The target was a TfoX/Sxy family protein from Streptomyces.

Target sequence: MTPDELFDRVADKLTPLEVSTGKLFGKRALKVHGKAFACLKGDYLAFKLGEGTPAHTKALALPGSELFDASGKNQPFKDWVAVPQTHADQWLRLSKTALKTLTP

Starting minibinder sequence: QNAFSFFGANNSRFRRLKELMMDIMGEIDDDPDDQDEFEMLVEWFRQQSGGSIDEDTDEMIKEIYREAYKEKKKKQ

The predicted pose of the binder on its target:
């Protein structure tokens, strides 16, 4: 399954929660009320989890995960964790966790 | 020659920050959602500077973003 197909499946399951797809830095993103909380870069889905939160720490510990480096030039957003598609079975759960940071 | 313009948009620091923003921005969408990208870039710069930015620096970041956005859109 391609990264785009995996992203589509996550987005479809989140539609009942008022989540839409859009763009963030030219990349496909999940948004709620105009605010992005997930962003697809290559075969990584990045999640806005908040620096220092337990979810951030746990996501960053997944093998192959890293801080979200949108440009690819080591300019990461510290509050976002990019999780490779080898853990795509966790993408829906991580998307819901990130969504909760915007809708406490 | 105006000494203020000598320190203005041709400043190597200003030019480098604009280039960094353009690298992060990627392809520009004509959609009106630019506010979210702008806020993320401003916050990113705050993180790079140790989390404290005065009002003058905040306005400079906003101006650099506007210039970067205009330049990216022009090249598309």
């Amino acid at each position: 399954m391609t990264p785009d197909e995996l992203f589509d499946r996550v987005a479809d399951k989140l539609t009942p929660l008022e989540v839409s797809t859009g763009k963030l830095f030219g990349k496909r993103a999940l948004k709620v009320h105009g605010k992005a909380f997930a962003c697809l870069k290559g075969d990584y889905l990045a999640f806005k989890l908040g620096e220092g939160t337990p979810a951030h720490t746990k996501a960053l510990a997944l093998p192959g995960s890293e801080l979200f480096d949108a440009s690819g030039k080591n300019q990461p957003f510290k509050d976002w964790v990019a999780v490779p598609q080898t853990h795509a079975d966790q993408w829906l759960r991580l998307s819901k966790t990130a969504l909760k940071t915007l809708t406490p | 020659q105006n000494a203020f313009s000598f320190f203005g948009a041709n400043n190597s620091r200003f030019r480098r920050l604009k280039e960094l923003m353009m690298d992060i921005m990627g392809e520009i969408d004509d959609d009106p959602d630019d506010q979210d990208e702008f806020e993320m870039l401003v916050e990113w710069f705050r993180q790079q500077s140790g989390g404290s930015i005065d009002e003058d620096t905040d306005e400079m970041i906003k101006e650099i973003y506007r210039e970067a956005y205009k330049e990216k859109k022009k090249k598309q």

All structures and changes in binding described here were computed, not measured.

## Variant 1: Lys18Phe

Against the target, the Lys18Phe variant was predicted to perform better than the starting design, and it became the incumbent. Neither side chain at this position in the binder's helix 2 made steady contact with the target. Elsewhere, binder Ile24 left target Gln75 for Ala70 and Ser71, and its backbone gained a hydrogen bond to target Lys27, while binder Gln47 lost its hydrogen bond to the backbone of target Lys78. The benefit was presumably indirect, perhaps a change in how helix 2 was seated.

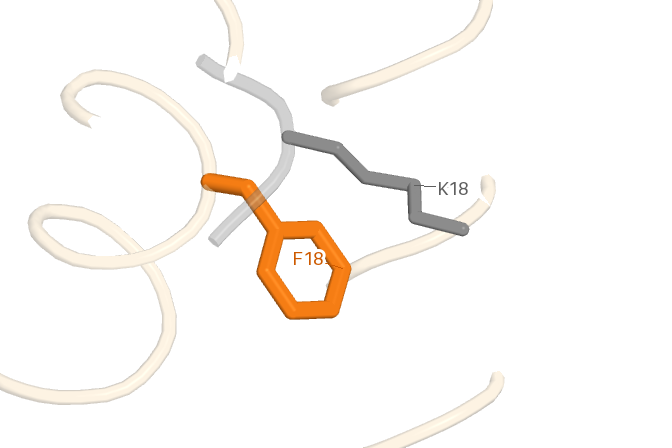
Lys18Phe, with the old side chain gray and the new one orange; target residues, blue in close-ups, are too distant to appear here. The close-ups each come from a single predicted structure, whose polar contacts are dashed; the text counts only contacts that most of the models share.

## Variant 2: Glu27Asp + Ile28Met + Leu41Ile

This mutant was expected to bind less avidly than the incumbent. In the binder's loop, Asp27 only grazed the target, as glutamate had, and Met28 lost a faint contact with target Gly26. In helix 3, Ile41 still met target Phe25. Binder Ile24 lost its contacts with target Lys27 and Ala70, which may explain the decline, although no single substitution could be blamed.

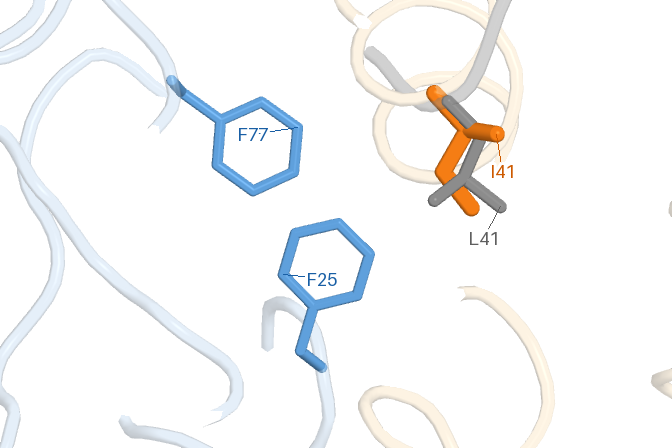
Leu41Ile beside target Phe25 and Phe77.

## Variant 3: Ile24Leu

Ile24Leu destabilized the modelled complex relative to the incumbent. Leucine at this helix 2 position still lay against target Phe25, Ala70, Ser71 and Phe77, but its backbone no longer bonded to target Lys27. Binder Glu27 gained a salt bridge to that lysine, and binder Ile28 reached target Phe25. Since the two isomers are similarly hydrophobic, the site probably preferred the β-branched shape of isoleucine.

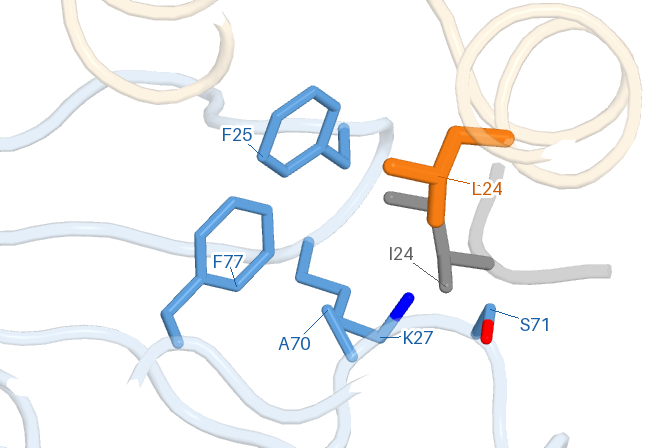
Ile24Leu among target Phe25, Lys27, Ala70, Ser71 and Phe77.

## Variant 4: Ile24Leu + Glu37Ala + Met40Ile

By the model's reckoning, this variant was a weaker binder than the incumbent. Binder Leu24 lacked isoleucine's contacts with target Lys27 and Phe77. In helix 3, Ala37 gave up both target Leu24 and the hydrogen bond to the backbone of target Phe25, while Ile40 fell short of target Trp80. The salt bridge from binder Asp34 to target Lys31 also disappeared. Any of these losses might have contributed.

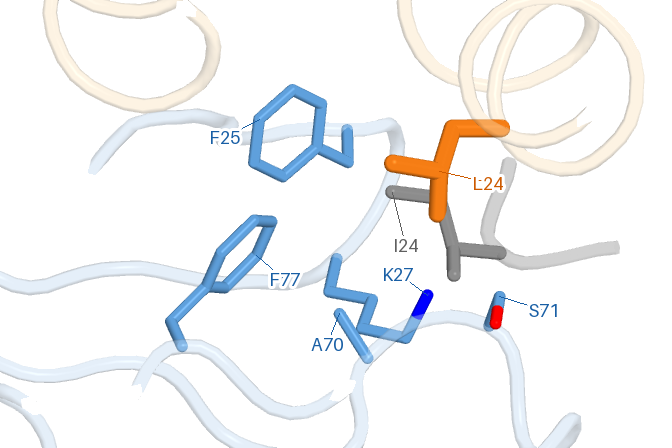
Ile24Leu with target Phe25, Lys27, Ala70, Ser71 and Phe77.

## Variant 5: Leu20Tyr

The Leu20Tyr variant was predicted to outperform the incumbent and replaced it, carrying Lys18Phe along. Leucine, in helix 2, had touched only target Gln75. Tyrosine also rested against target Ser71 and Phe77 and formed a hydrogen bond to the Gln75 backbone. An aromatic ring tipped with a hydroxyl plausibly suited a surface where a phenylalanine adjoined polar groups.

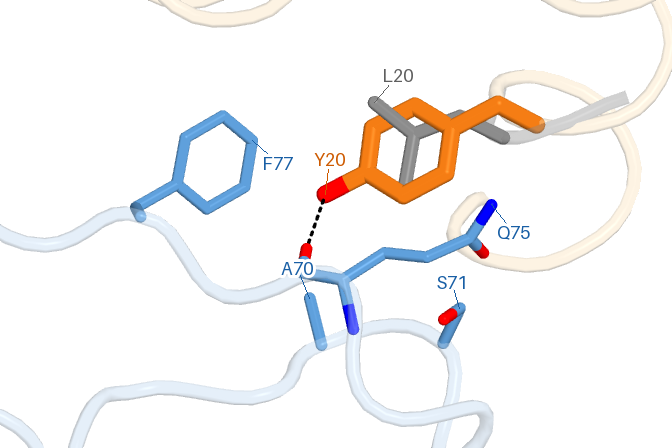
Leu20Tyr beside target Ala70, Ser71, Gln75 and Phe77.

## Variant 6: Met40Ile

The Met40Ile mutant was expected to bind far less avidly than the incumbent. From helix 3, methionine had spanned target Leu24, Phe25, Phe77 and Trp80, whereas isoleucine missed the tryptophan. Binder Ile24, Met25 and Asp36 also lost interactions with target Phe77, Phe25 and Lys35, respectively. A long, flexible side chain apparently fitted this hydrophobic patch better than a shorter, branched one.

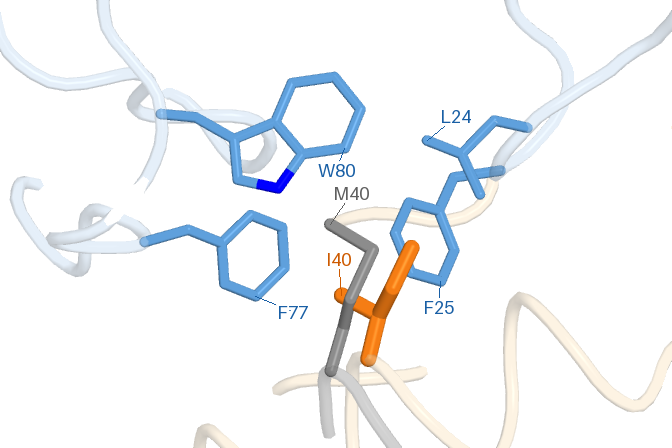
Met40Ile against target Leu24, Phe25, Phe77 and Trp80.

## Variant 7: Ile24Leu

Made this time in the incumbent bearing Tyr20, Ile24Leu greatly destabilized the predicted complex. Leucine kept all of isoleucine's contacts, including the hydrogen bond to target Lys27, so loss of that bond could not be a general explanation. Instead, binder Met25 parted from target Phe25, binder Glu37 parted from target Leu24, and binder Asp36 lost its salt bridge to target Lys35. The altered branching may have disturbed the surrounding fit.

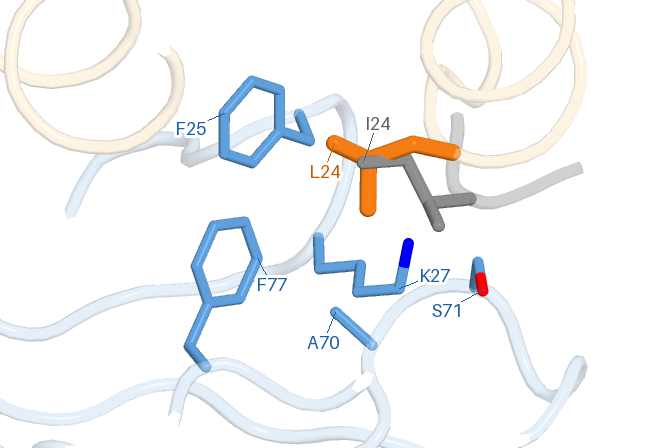
Ile24Leu amid target Phe25, Lys27, Ala70, Ser71 and Phe77.

## Variant 8: Ile28Trp + Met40Phe + Leu41Trp

The model judged this variant a far weaker binder than the incumbent. Previously, loop residue Ile28 had skimmed target Phe25 and Gly26, Met40 had covered the hydrophobic patch, and Leu41 had leaned on target Phe25. The variant could not be placed reliably on the target, so its contacts were unknown. Crowding by the bulky aromatic rings was one possible cause.

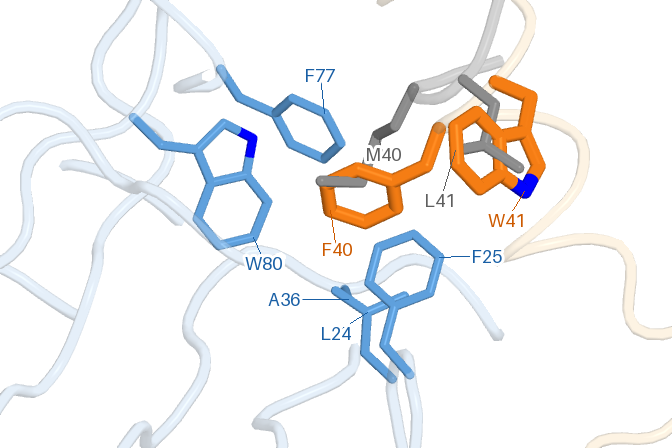
Met40Phe + Leu41Trp with target Leu24, Phe25, Ala36, Phe77 and Trp80.

## Variant 9: Gln1Ser + Gly26Glu + Gln47Asp

Against the target, this variant was computed to perform better than the incumbent, and all three substitutions were carried forward. Binder position 1 had no steady contact before or after. In the loop, Glu26 preserved glycine's backbone-to-backbone hydrogen bond with target Phe25 and added packing against target Gly26 and Lys27. In helix 3, Asp47 only brushed target Lys78, on which glutamine had rested. An acidic side chain beside target Lys27 was a plausible source of the gain, but its effect was never isolated.

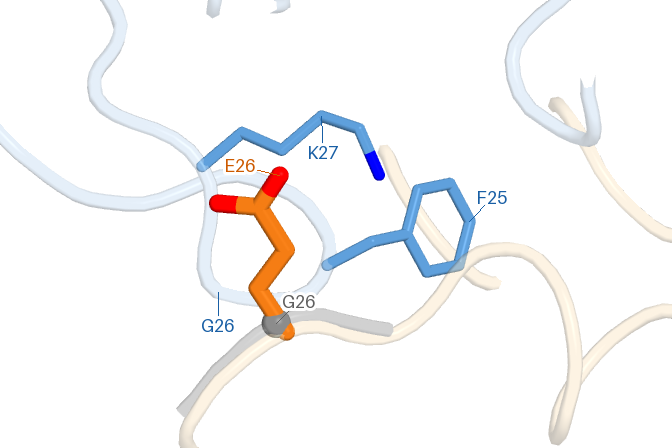
Binder Gly26Glu beside target Phe25, Gly26 and Lys27.

## Variant 10: Leu17Ala

The Leu17Ala mutant was expected to bind far less avidly than the incumbent. Leu17, in helix 2, had no steady contact with the target, yet with alanine no dependable binding arrangement emerged. Interface contacts did not explain this result; the leucine may have supported the binder's own fold.

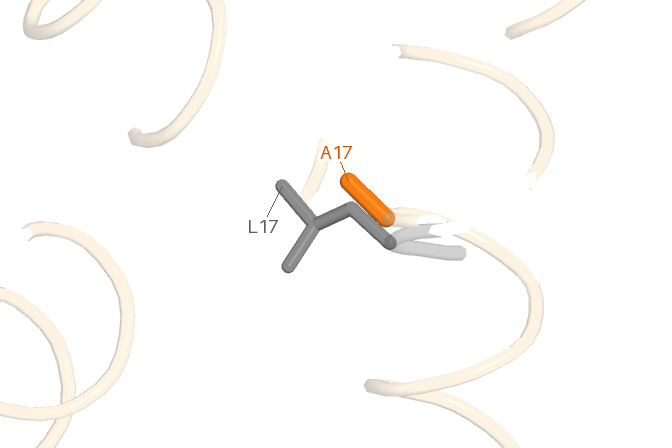
Leu17Ala, with no target residue near enough to be drawn.

## Variant 11: Asp34Ala + Glu37Gln + Asp47Ala

Together, these substitutions strongly destabilized the modelled complex. In the incumbent, loop residue Asp34 had formed a salt bridge with target Lys31, Glu37 had bonded to the backbone of target Phe25, and Asp47 had lightly touched target Lys78. The variant's position was too uncertain to assign contacts. Removing carboxylates may have weakened attraction to this lysine-rich surface.

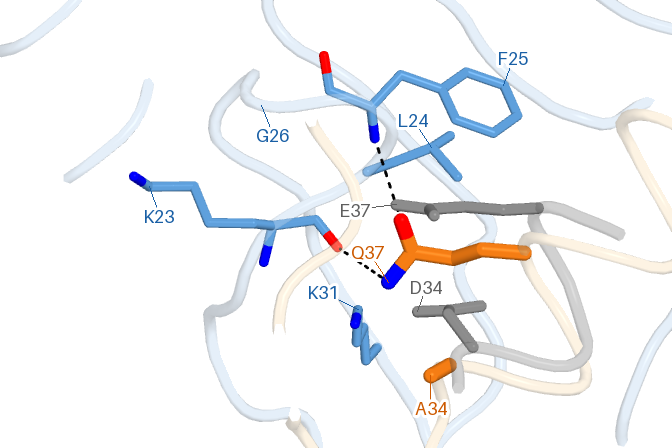
Asp34Ala + Glu37Gln with target Lys23, Leu24, Phe25, Gly26 and Lys31.

## Variant 12: Glu27His

By the model's reckoning, the Glu27His variant was about as good a binder as the incumbent, which was retained. Glutamate in this loop had scarcely reached target Gly26, and histidine made no steady contact. The position seemed to contribute little to the interface.

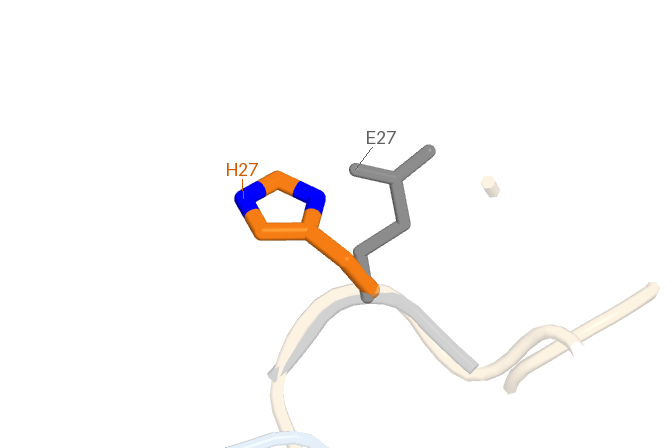
Glu27His, with no target residue close enough to appear.

## Variant 13: Glu19Gln + Glu27Asp + Met40Ile

This variant was predicted to perform far worse than the incumbent. Binder position 19, in helix 2, stayed out of steady contact, and position 27 still only grazed target Gly26. Ile40 again missed target Trp80, and binder Ile24 lost target Phe77, although binder Glu39 gained a salt bridge to target Lys35. Given its effect alone in variant 6, Met40Ile was the likeliest cause.

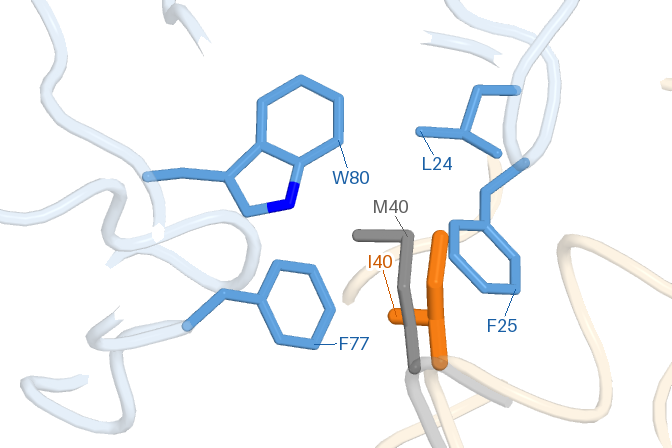
Met40Ile beside target Leu24, Phe25, Phe77 and Trp80.

## Variant 14: Leu41Ala

The Leu41Ala mutant was expected to bind much less avidly than the incumbent. Leucine had extended from helix 3 to target Phe25, which alanine did not reach. Binder Met25 also lost that ring, and binder Ile24 and Trp44 lost target Phe77. Leu41 thus appeared to brace a larger hydrophobic cluster around both phenylalanines.

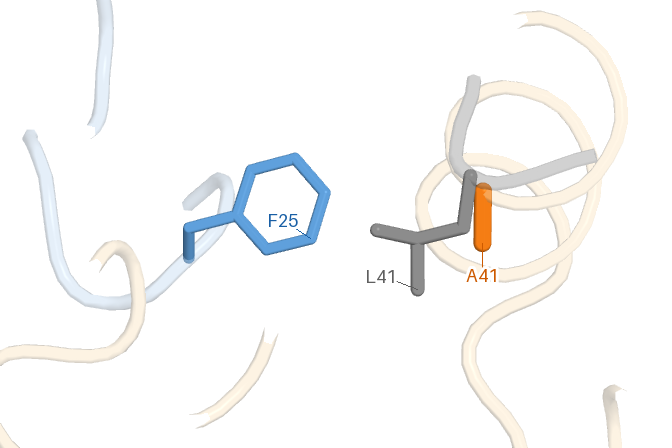
Leu41Ala beside target Phe25.

## Variant 15: Glu37Tyr

Glu37Tyr severely destabilized the computed complex relative to the incumbent. The helix 3 glutamate had lain along target Leu24 and Phe25 and formed a hydrogen bond to the latter's backbone. With tyrosine, no trustworthy placement was found. A carboxylate readily accepts a hydrogen bond from a backbone amide, and a bulky, neutral phenol probably could not fill that role in the same space.

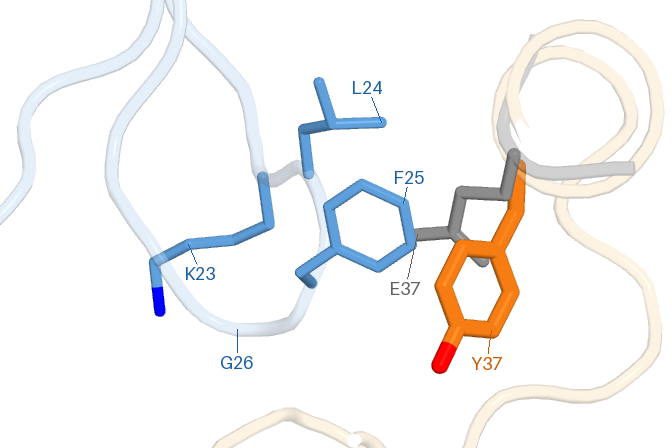
Glu37Tyr with target Lys23, Leu24, Phe25 and Gly26.

## Variant 16: Tyr20Leu + Met40Ile + Gly51Lys

The model rated this variant a far weaker binder than the incumbent. Leu20 still touched target Gln75 but lost the hydrogen bond to its backbone, along with target Ser71 and Phe77. Ile40 lost target Trp80, and loop position 51 made no steady contact in either form. New salt bridges from binder Glu26, Glu27 and Glu39 to target lysines evidently did not offset two residues already disfavored individually, Leu20 and Ile40.

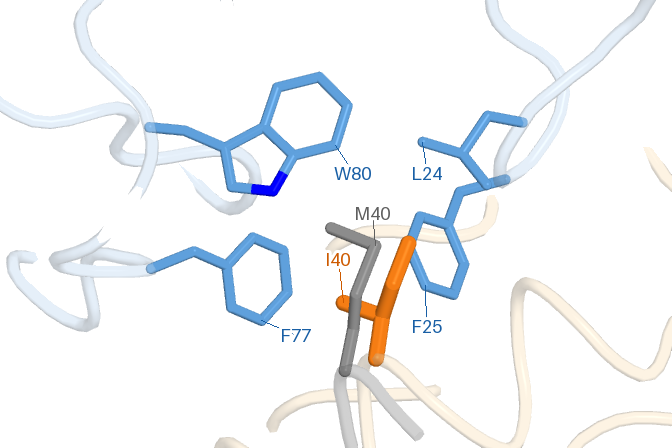
Met40Ile among target Leu24, Phe25, Phe77 and Trp80.

## Variant 17: Asn2Leu + Ile24Leu + Asp34Ser

Against the target, this variant was predicted to fare far worse than the incumbent. Binder position 2 remained without steady contact, position 24 lost its hydrogen bond to target Lys27, and Ser34 could not maintain the salt bridge to target Lys31. Binder Met25 lost its packing on target Phe25, and binder Glu26 its backbone hydrogen bond to that residue. Ile24Leu, unfavorable alone, probably contributed, while the cost of Asp34Ser remained unresolved.

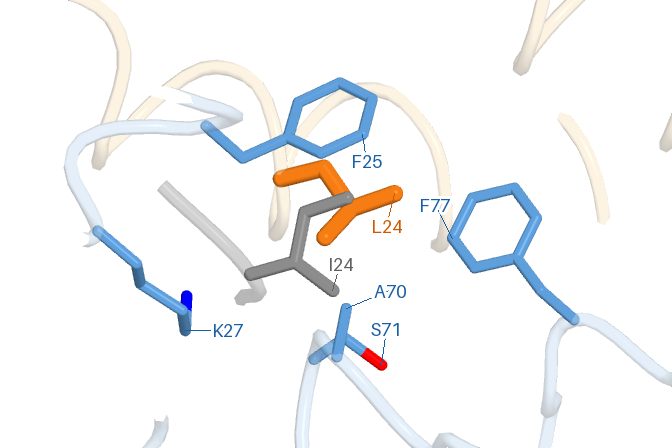
Ile24Leu beside target Phe25, Lys27, Ala70, Ser71 and Phe77.

## Variant 18: Tyr20Leu + Ile24Leu + Met25Val

This mutant was expected to bind far less avidly than the incumbent. Leu20 retained only its packing against target Gln75, binder Leu24 lacked the hydrogen bond to target Lys27, and loop residue Val25 lost target Phe25. Binder Glu26 also shed its backbone hydrogen bond and packing. As in variant 16, added salt bridges, here from binder Glu27 and Glu39, seemed unable to compensate for a poorer fit.

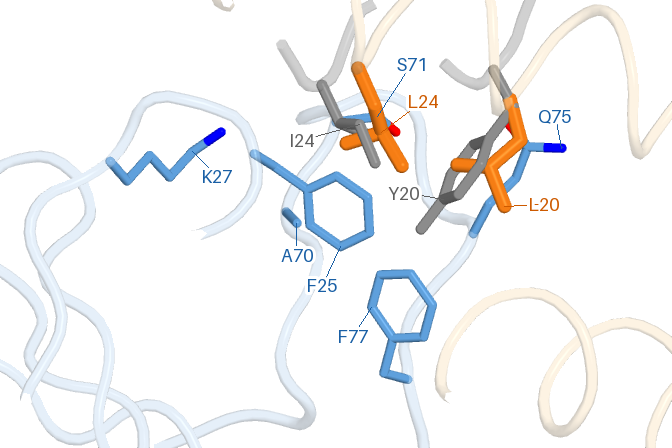
Tyr20Leu + Ile24Leu with target Phe25, Lys27, Ala70, Ser71, Gln75 and Phe77.

## The final design and the target's preferences

The best design was variant 9, which carried Gln1Ser + Lys18Phe + Leu20Tyr + Gly26Glu + Gln47Asp. It was predicted to bind far better than the starting design, and its interface was modelled with confidence.

Final sequence: SNAFSFFGANNSRFRRLFEYMMDIMEEIDDDPDDQDEFEMLVEWFRDQSGGSIDEDTDEMIKEIYREAYKEKKKKQ

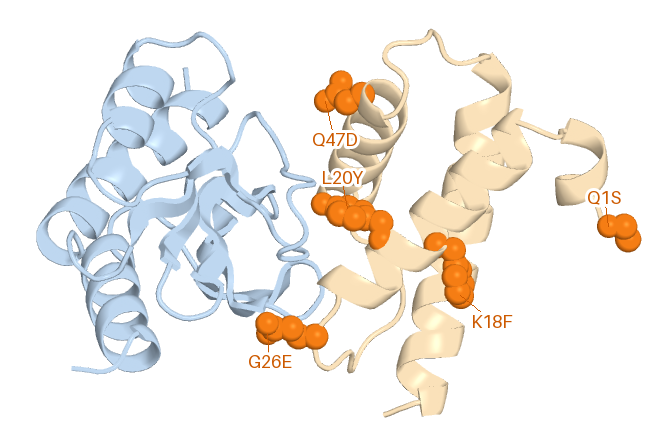
The final complex, with the target pale blue, the binder pale orange and the side chains that differ from the start as orange spheres.

The predictions favored a closely fitted hydrophobic cluster around target Phe25 and Phe77. On the binder, this meant tyrosine at position 20 for both packing and hydrogen bonding, β-branched isoleucine at 24, flexible methionine at 40 to reach target Trp80, and the bulk of leucine at 41. Binder Met25 and Trp44 completed the cluster, although neither was varied alone. Away from the interface, Leu17 and Phe18 were preferred.

Around the cluster, the favored design offered acidic side chains. Binder Glu37, bonded to the backbone of target Phe25, had the most direct support. Binder Asp23, Glu26, Asp34 and Asp36 met target Lys73, Lys27, Lys31 and Lys35, respectively, but their separate contributions were not established.

The predictions argued against leucine at binder positions 20 and 24, isoleucine at 40, alanine at 17 or 41, and tyrosine at 37. They also disfavored introducing large aromatics together at 28, 40 and 41, neutralizing 34, 37 and 47 at once, and giving up close packing in exchange for peripheral salt bridges.